# Mutating a nanobody against a bacterial PAC domain-containing protein

Target sequence: MLFDKMSADMVKALIETIPAEITVIDANDEVVGWNKHETRVFRRPMTAMGMNFRQCHPQKSLDLVERLVGELKAGTRDKATFWIDLEVVKGEPKHKMLIEFYALRDDKGNYLGCLEFTQDVQEIRELQGQRRLMD

Starting nanobody, numbered sequentially: QVQLVESGGGLVQPGGSLRLSCAASGFTDDVIGKYWVRQAPGKGPEWLSHMSLDDGSTKYTDSVKGRFTISRDNAKNTLYLQMNSLKPDDTAVYYCVAEVIGPILSSYWGQGTQVTVSS

The two are predicted to dock like this:
């Protein structure tokens, strides 16, 4: 209903234009897609398509990942929010990167997968005052 | 940004050896682990070996245990995969992957290097 007037090209352009890096895993914990393939900070080769995310994690973080995904699947958590300081451009000061995970659910509440949503928020943190449209 | 560049692939006869290198540049302080993945023609990706950069611990998948050795040179920010006793089934594109602190699903991938084991 809400998206019935959006063509496939419009949906693709919307996803590519969102100022964030999106990665999606499905209910089987496999990577099924991402945006900004050529320009993202956290690069994804086509070989990553279909990998189970557990195959890519060190044992040290695996317990945390299993807990997070388990809570998303069980419905006891709908999101998680983290951030790191990352050197996005060599030789420049680190940027604050906001990383969020969201459960994806159908209209019945069934778990469809997980959205990873990553933003470079360094410039947002530094906004001051107001800037009006067309100023 | 982190850049991973694999090298050392090529054509080798069965029973031969190759050493793959993965040179990292950029902000590698945020990386907590590195691993090798390969993809053979017509097959899905296969995780091979992992090294924790925290304590240096290593893991291997069963198909490469005893034949492949992961190692690193911290001064050069380079990861290695020594591949011995190569078999035709080892023919694949080999990728280096880095894991980043904090993001649970976030990783950096190299572009891959081709290894072909053939008479």
């Amino acid at each position: 209903m809400l998206f019935d007037k959006m063509s496939a090209d419009m949906v693709k352009a919307l996803i590519e234009t969102i100022p964030a890096e999106i990665t999606v895993i499905d209910a089987n914990d496999e990577v099924v897609g991402w945006n900004k393939h050529e320009t993202r900070v956290f690069r994804r080769p086509m070989t990553a398509m279909g990998m189970n995310f557990r195959q890519c994690h060190p044992q040290k973080s695996l317990d945390l990942v299993e807990r997070l995904v388990g809570e998303l699947k069980a419905g006891t958590r709908d999101k998680a929010t983290f951030w790191i300081d990352l050197e996005v451009v060599k030789g420049e000061p680190k940027h604050k990167m906001l990383i969020e995970f969201y459960a994806l659910r159908d209209d019945k509440g069934n778990y469809l997968g997980c959205l990873e949503f990553t933003q470079d928020v360094q410039e947002i943190r530094e906004l001051q005052g107001q800037r009006r449209l067309m100023d | 940004q982190v850049q991973l560049v694999e090298s050392g692939g090529g054509l080798v006869q069965p029973g031969g050896s190759l050493r793959l290198s993965c040179a990292a540049s950029g902000f590698t302080d945020d990386v907590i682990g590195k691993y090798w993945v390969r993809q053979a023609p017509g097959k899905g990706p296969e995780w091979l070996s992992h090294m924790s950069l925290d304590d240096g611990s290593t893991k291997y998948t069963d198909s490469v245990k005893g034949r492949f050795t992961i190692s690193r040179d911290n001064a050069k920010n380079t990861l290695y995969l020594q591949m011995n006793s190569l078999k035709p089934d080892d023919t694949a594109v080999y990728y280096c992957v880095a894991e980043v602190i904090g993001p649970i699903l976030s990783s950096y991938w190299g572009q891959g290097t081709q290894v072909t084991v053939s008479s």

Every verdict on binding here rests on computed assessments of predicted structures, with nothing measured.

## Mutant 1: aspartate 30 to arginine

The starting template has no reliable pose, so its CDR1 residue Asp30 has no assignable contacts. What does arginine do there?

Result: The mutant ranks worse. It also lacks a dependable pose, so contacts cannot explain why.

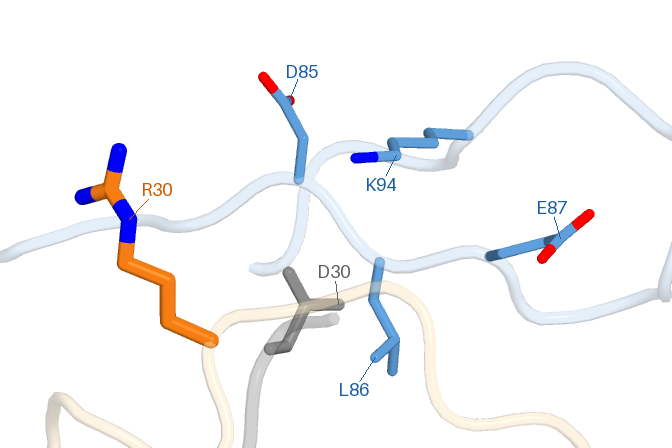
Aspartate 30 (gray) to arginine (orange), with target Leu86, Glu87 and Lys94 (blue). Throughout, dashed lines are the polar contacts of just the one model drawn; the discussion ignores those that don't recur across predictions.

## Mutant 2: isoleucine 101 to phenylalanine, serine 106 to proline

Neither CDR3 residue has defined contacts yet. What happens when both become rings?

Result: The modelled interface improves, and this mutant becomes the template. Binder Phe101 grazes target Ile84, while Pro106 rests on target Cys56. Added nonpolar surface or a stiffer loop may help, but their effects cannot be separated.

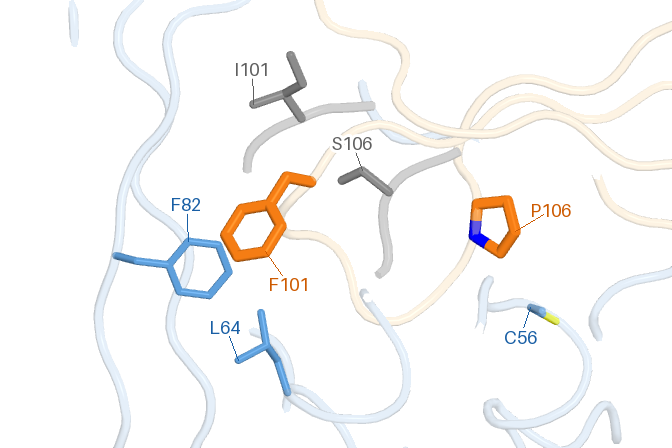
Isoleucine 101 to phenylalanine and serine 106 to proline, with target Cys56, Leu64 and Phe82.

## Mutant 3: proline 106 to arginine

Binder Pro106 lies against target Cys56. How does a long, charged replacement fare?

Result: It gives a far poorer predicted binder with no reliable pose. Proline's rigidity or compact nonpolar shape probably matters.

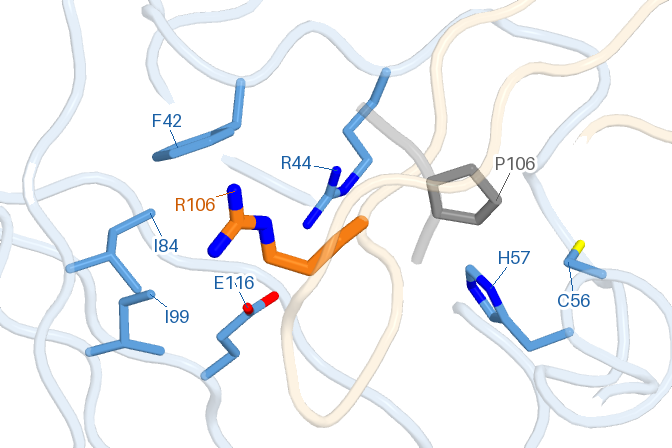
Proline 106 to arginine, with target Phe42, Arg44 and Cys56.

## Mutant 4: proline 103 to alanine, tyrosine 108 to phenylalanine

In CDR3, Pro103 sits on target Phe42 and Tyr108 brushes target Leu86. What follows from trimming both?

Result: The ranking is essentially unchanged, and the template stays. Ala103 skims target His57, Phe101 and Glu116, while Phe108 meets target Phe42 and Leu86, perhaps compensating. Binder Asp30 loses its salt bridge to target Lys94.

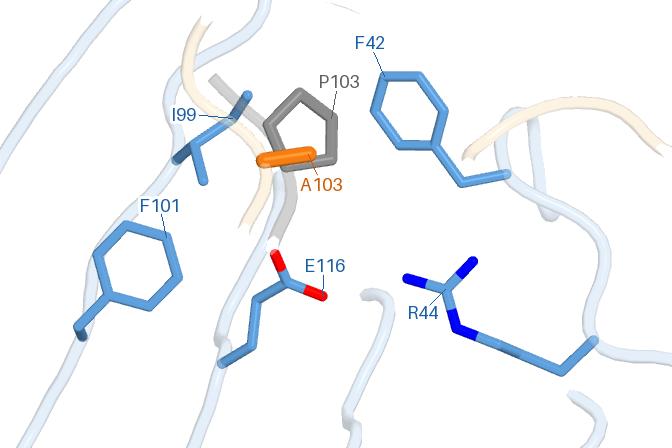
Proline 103 to alanine, with target Phe42, Phe101 and Glu116.

## Mutant 5: leucine 105 to glycine

Leu105 in CDR3 contacts target Val31, Arg44, Phe53 and Cys56. What if its side chain goes?

Result: This mutant is predicted to bind far more tightly and becomes the template. Gly105 only grazes target Phe101 and Glu116, but the pose shifts. Binder Gln39 and His50 reach target Thr47 and His57 respectively, and binder Trp47 replaces Tyr35 in hydrogen bonding to the target's Cys56 backbone. Glycine's smallness or flexibility probably lets the nanobody settle differently.

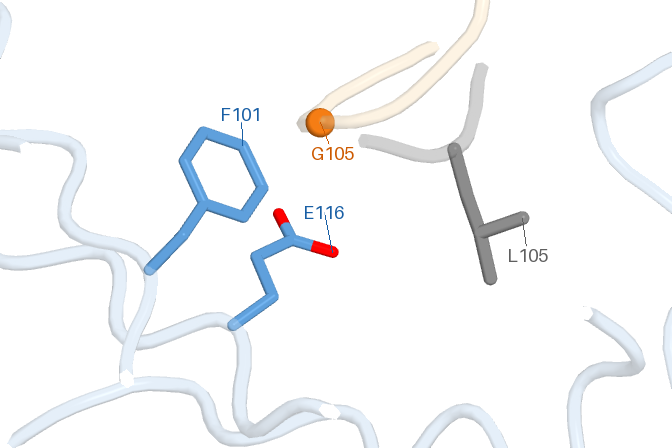
Leucine 105 to glycine, with target Phe101 and Glu116.

## Mutant 6: glycine 102 to glutamate

Gly102 in CDR3 lightly touches target His57. What does an acidic side chain do?

Result: The modelled interface deteriorates sharply. Glu102 lies against target Phe82, the pose moves, and binder Asp30 loses its bonds to target Glu87 and Lys94. Bulk and charge probably suit this aromatic neighbour poorly.

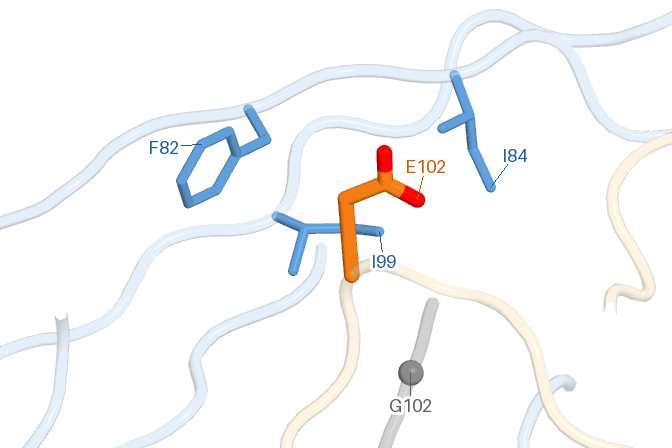
Glycine 102 to glutamate, with target Phe82, Ile84 and Ile99.

## Mutant 7: glycine 102 to histidine, proline 103 to leucine

Binder Gly102 skims target His57, and Pro103 now rests on target His57, Ser61 and Val65. What if both grow?

Result: The pair ranks far worse, and no trustworthy pose emerges. Either mutation could crowd or reshape the loop.

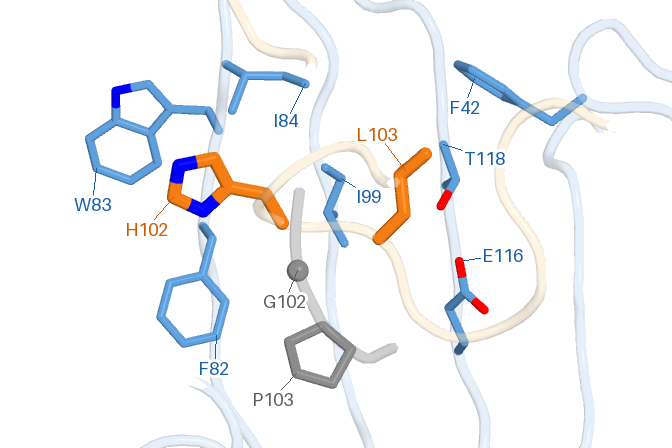
Glycine 102 to histidine and proline 103 to leucine, overlaid on the template pose with target Phe42, Phe82 and Ile99.

## Mutant 8: glycine 105 to arginine

Binder Gly105 sits just within reach of target Phe101 and Glu116. How does a positive charge fare near that glutamate?

Result: Predicted binding is much weaker, with no dependable pose. The likely need for a tiny residue seems to outweigh any charge attraction.

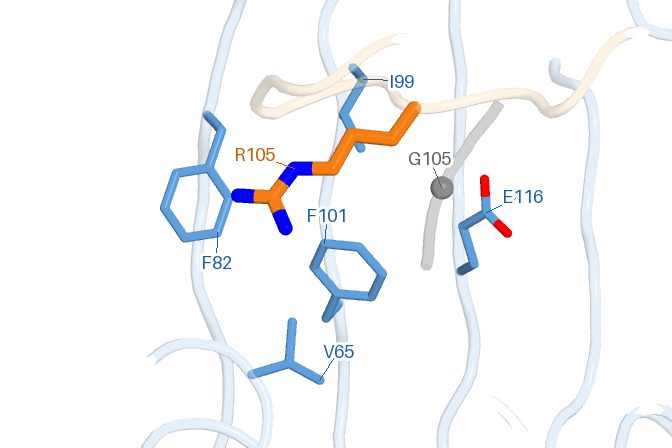
Glycine 105 to arginine, overlaid on the template pose with target Phe101 and Glu116.

## Mutant 9: glutamate 99 to tyrosine

Glu99 in CDR3 hydrogen bonds to target His57. What changes with an aromatic hydrogen bonder?

Result: This is a far poorer predicted binder. Tyr99 keeps the bond and presses against target His57 and Pro58, but binder Asp30 and Trp47 lose their hydrogen bonds to the target backbone. Accommodating the ring may strain contacts elsewhere.

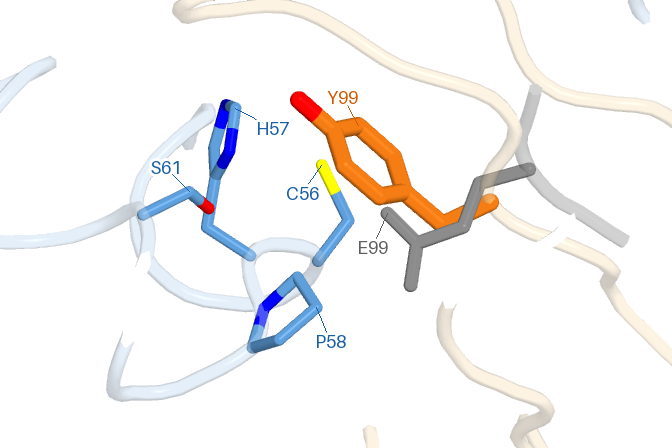
Glutamate 99 to tyrosine, with target His57 and Pro58.

## Mutant 10: aspartate 30 to tryptophan

Binder Asp30 touches target Leu86, hydrogen bonds to the target's Glu87 backbone and forms a salt bridge with its Lys94. How does tryptophan compare?

Result: It ranks far worse, leaving the pose uncertain. A bulky, neutral ring probably cannot reproduce the carboxylate's polar contacts.

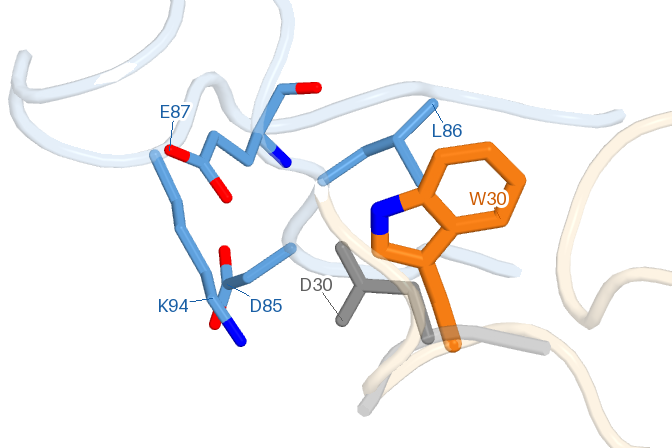
Aspartate 30 to tryptophan, overlaid on the template pose with target Leu86, Glu87 and Lys94.

## Mutant 11: glycine 105 to tyrosine

Binder Gly105 makes only glancing contact with target Phe101 and Glu116. What does an aromatic ring bring?

Result: The modelled interface deteriorates greatly. Tyr105 nestles among target Ile25, Val31, Met51, Phe53 and Cys56 and hydrogen bonds to the target backbone. However, the pose shifts, and framework residues Val37, Gln39 and Trp47 lose contacts. Filling this pocket apparently costs the wider fit, as leucine may have done.

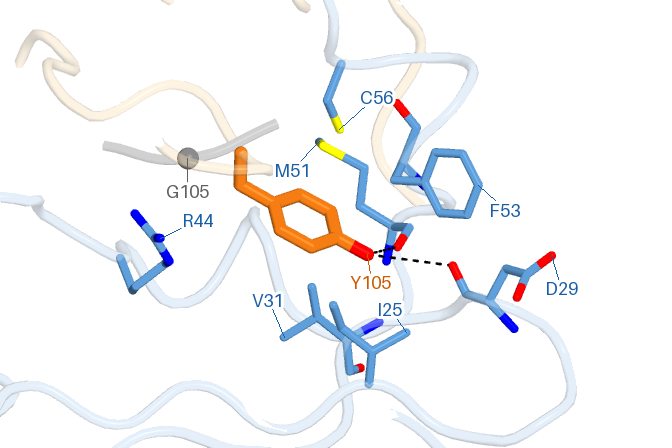
Glycine 105 to tyrosine, with target Val31, Met51 and Phe53.

## Mutant 12: aspartate 30 to serine, valine 100 to leucine

Binder Asp30 engages target Leu86, Glu87 and Lys94, while Val100 in CDR3 contacts target Phe42, Ile84 and Leu86. What do these modest substitutions do?

Result: The mutant is predicted to bind far more weakly. In a shifted pose, Ser30 meets target Ile84 and Leu100 has no consistent partner. Lost charge, altered shape or both could be responsible.

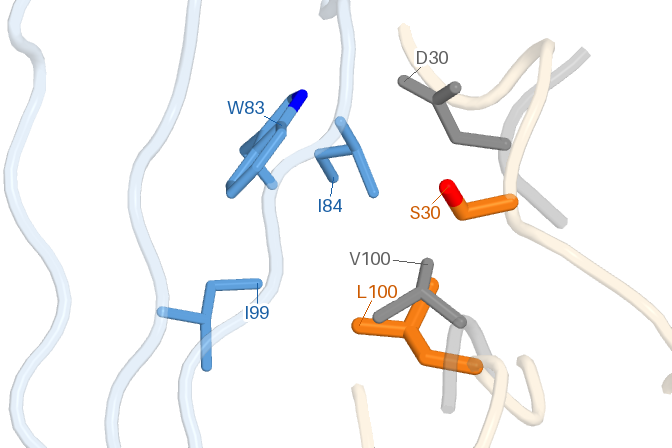
Aspartate 30 to serine and valine 100 to leucine, with target Trp83, Ile84 and Ile99.

## Mutant 13: phenylalanine 101 to tyrosine, glycine 102 to proline

Binder Phe101 lies against target Phe82, Ile99 and Phe101, and binder Gly102 brushes target His57. What comes of adding a hydroxyl and restricting the backbone?

Result: A much poorer predicted binder emerges. Tyr101 merely grazes target Ile84, while Pro102 takes up target Phe82. Either change might pull the aromatic ring from its hydrophobic patch.

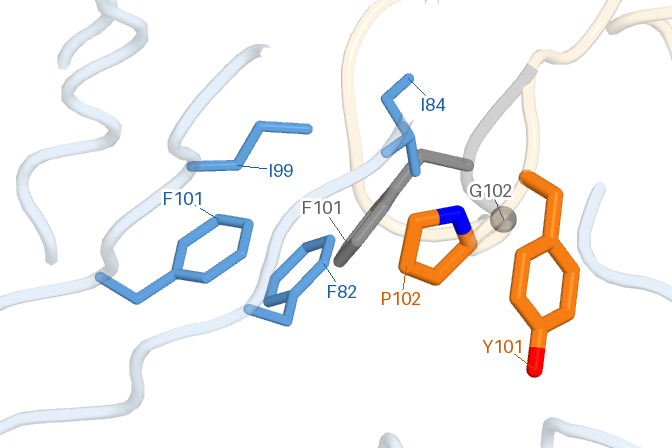
Phenylalanine 101 to tyrosine and glycine 102 to proline, with target Phe82, Ile84, Ile99 and Phe101.

## Mutant 14: isoleucine 104 to threonine

Ile104 in CDR3 sits among target Phe53, Val65 and Phe101. How does a smaller, polar residue perform?

Result: It ranks far worse. Thr104 instead contacts target Thr23, Ile25 and Glu116, with a hydrogen bond to that glutamate and a backbone hydrogen bond to target Arg44. These apparently cannot repay the lost hydrophobic packing.

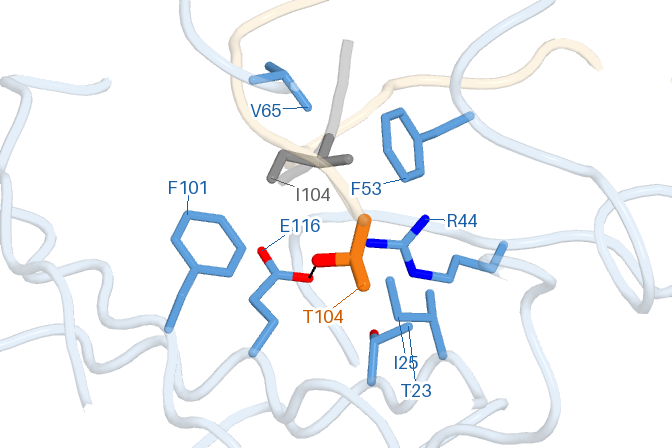
Isoleucine 104 to threonine, with target Phe53, Val65, Phe101 and Glu116.

## Mutant 15: isoleucine 104 to aspartate, glycine 105 to aspartate

Binder Ile104 contacts target Phe53, Val65 and Phe101, and binder Gly105 skims target Phe101 and Glu116. What if both turn acidic?

Result: Predicted binding weakens greatly, and no reliable pose remains. Buried charge, crowding or repulsion from target Glu116 could each contribute.

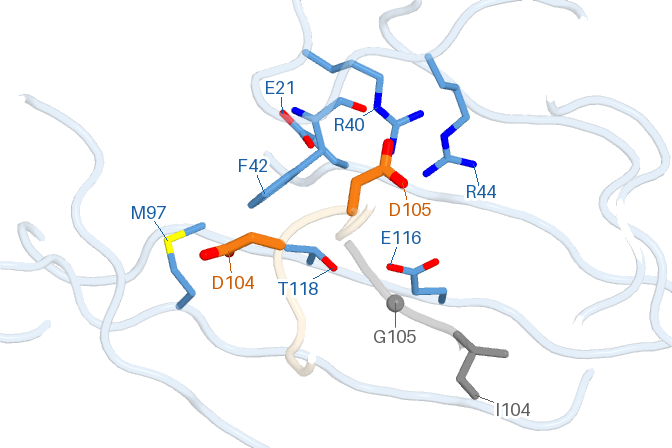
Isoleucine 104 and glycine 105 to aspartate, overlaid on the template pose with target Phe42, Arg44 and Glu116.

## Mutant 16: aspartate 30 to histidine, tyrosine 108 to tryptophan

Binder Asp30 meets target Leu86, Glu87 and Lys94, while binder Tyr108 leans on target Phe42. How do larger residues fare?

Result: The modelled interface deteriorates steeply. Trp108 retains target Phe42, but the pose shifts, His30 moves to target Ile84, and binder Trp47 leaves target Cys56. Losing aspartate is a plausible cause, though it is not isolated here.

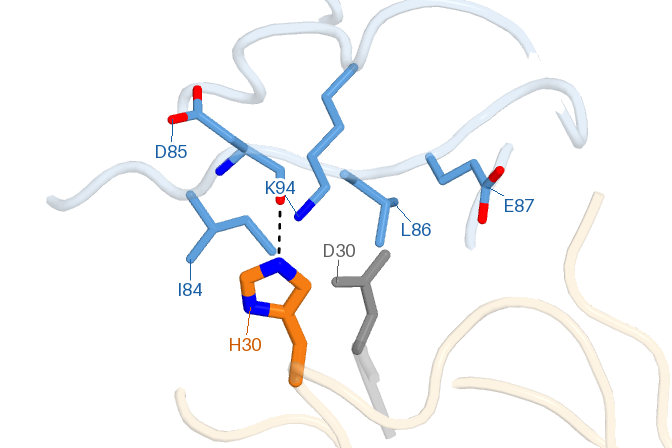
Aspartate 30 to histidine, with target Ile84, Glu87 and Lys94.

## The final design and what the target wants

Mutant 5 is the best overall and ranks far better than the start. It carries isoleucine 101 to phenylalanine, leucine 105 to glycine and serine 106 to proline.

Final sequence: QVQLVESGGGLVQPGGSLRLSCAASGFTDDVIGKYWVRQAPGKGPEWLSHMSLDDGSTKYTDSVKGRFTISRDNAKNTLYLQMNSLKPDDTAVYYCVAEVFGPIGPSYWGQGTQVTVSS

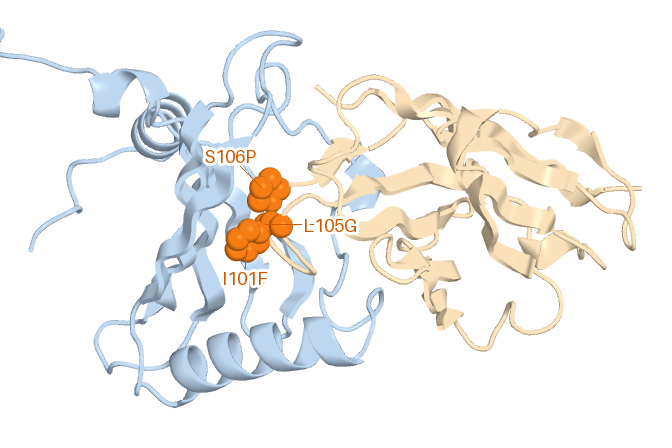
The final complex, with the target pale blue, the binder pale orange and side chains that differ from the start as orange spheres.

The predictions favor a hydrophobic CDR3. Binder Val100, Pro106 and Tyr108 gather around target Phe42, binder Phe101 covers target Phe82, Ile99 and Phe101, and binder Ile104 meets target Phe53 and Val65. Between them, glycines 102 and 105 appear to supply room or flexibility, while Pro103 rests on target His57, Ser61 and Val65.

Around this core, the models favor acidic residues at binder positions 30 and 99, facing target Lys94 and His57 respectively. They also favor keeping the framework engaged, with Val37, Gln39 and Trp47 against target Met51, Thr47 and Cys56 in turn.

The predictions argue against bulk at binder positions 102 and 105, polarity at 104, arginine at 106, and large rings at 30 or 99. Extra local contacts are not expected to help when they disturb this wider fit.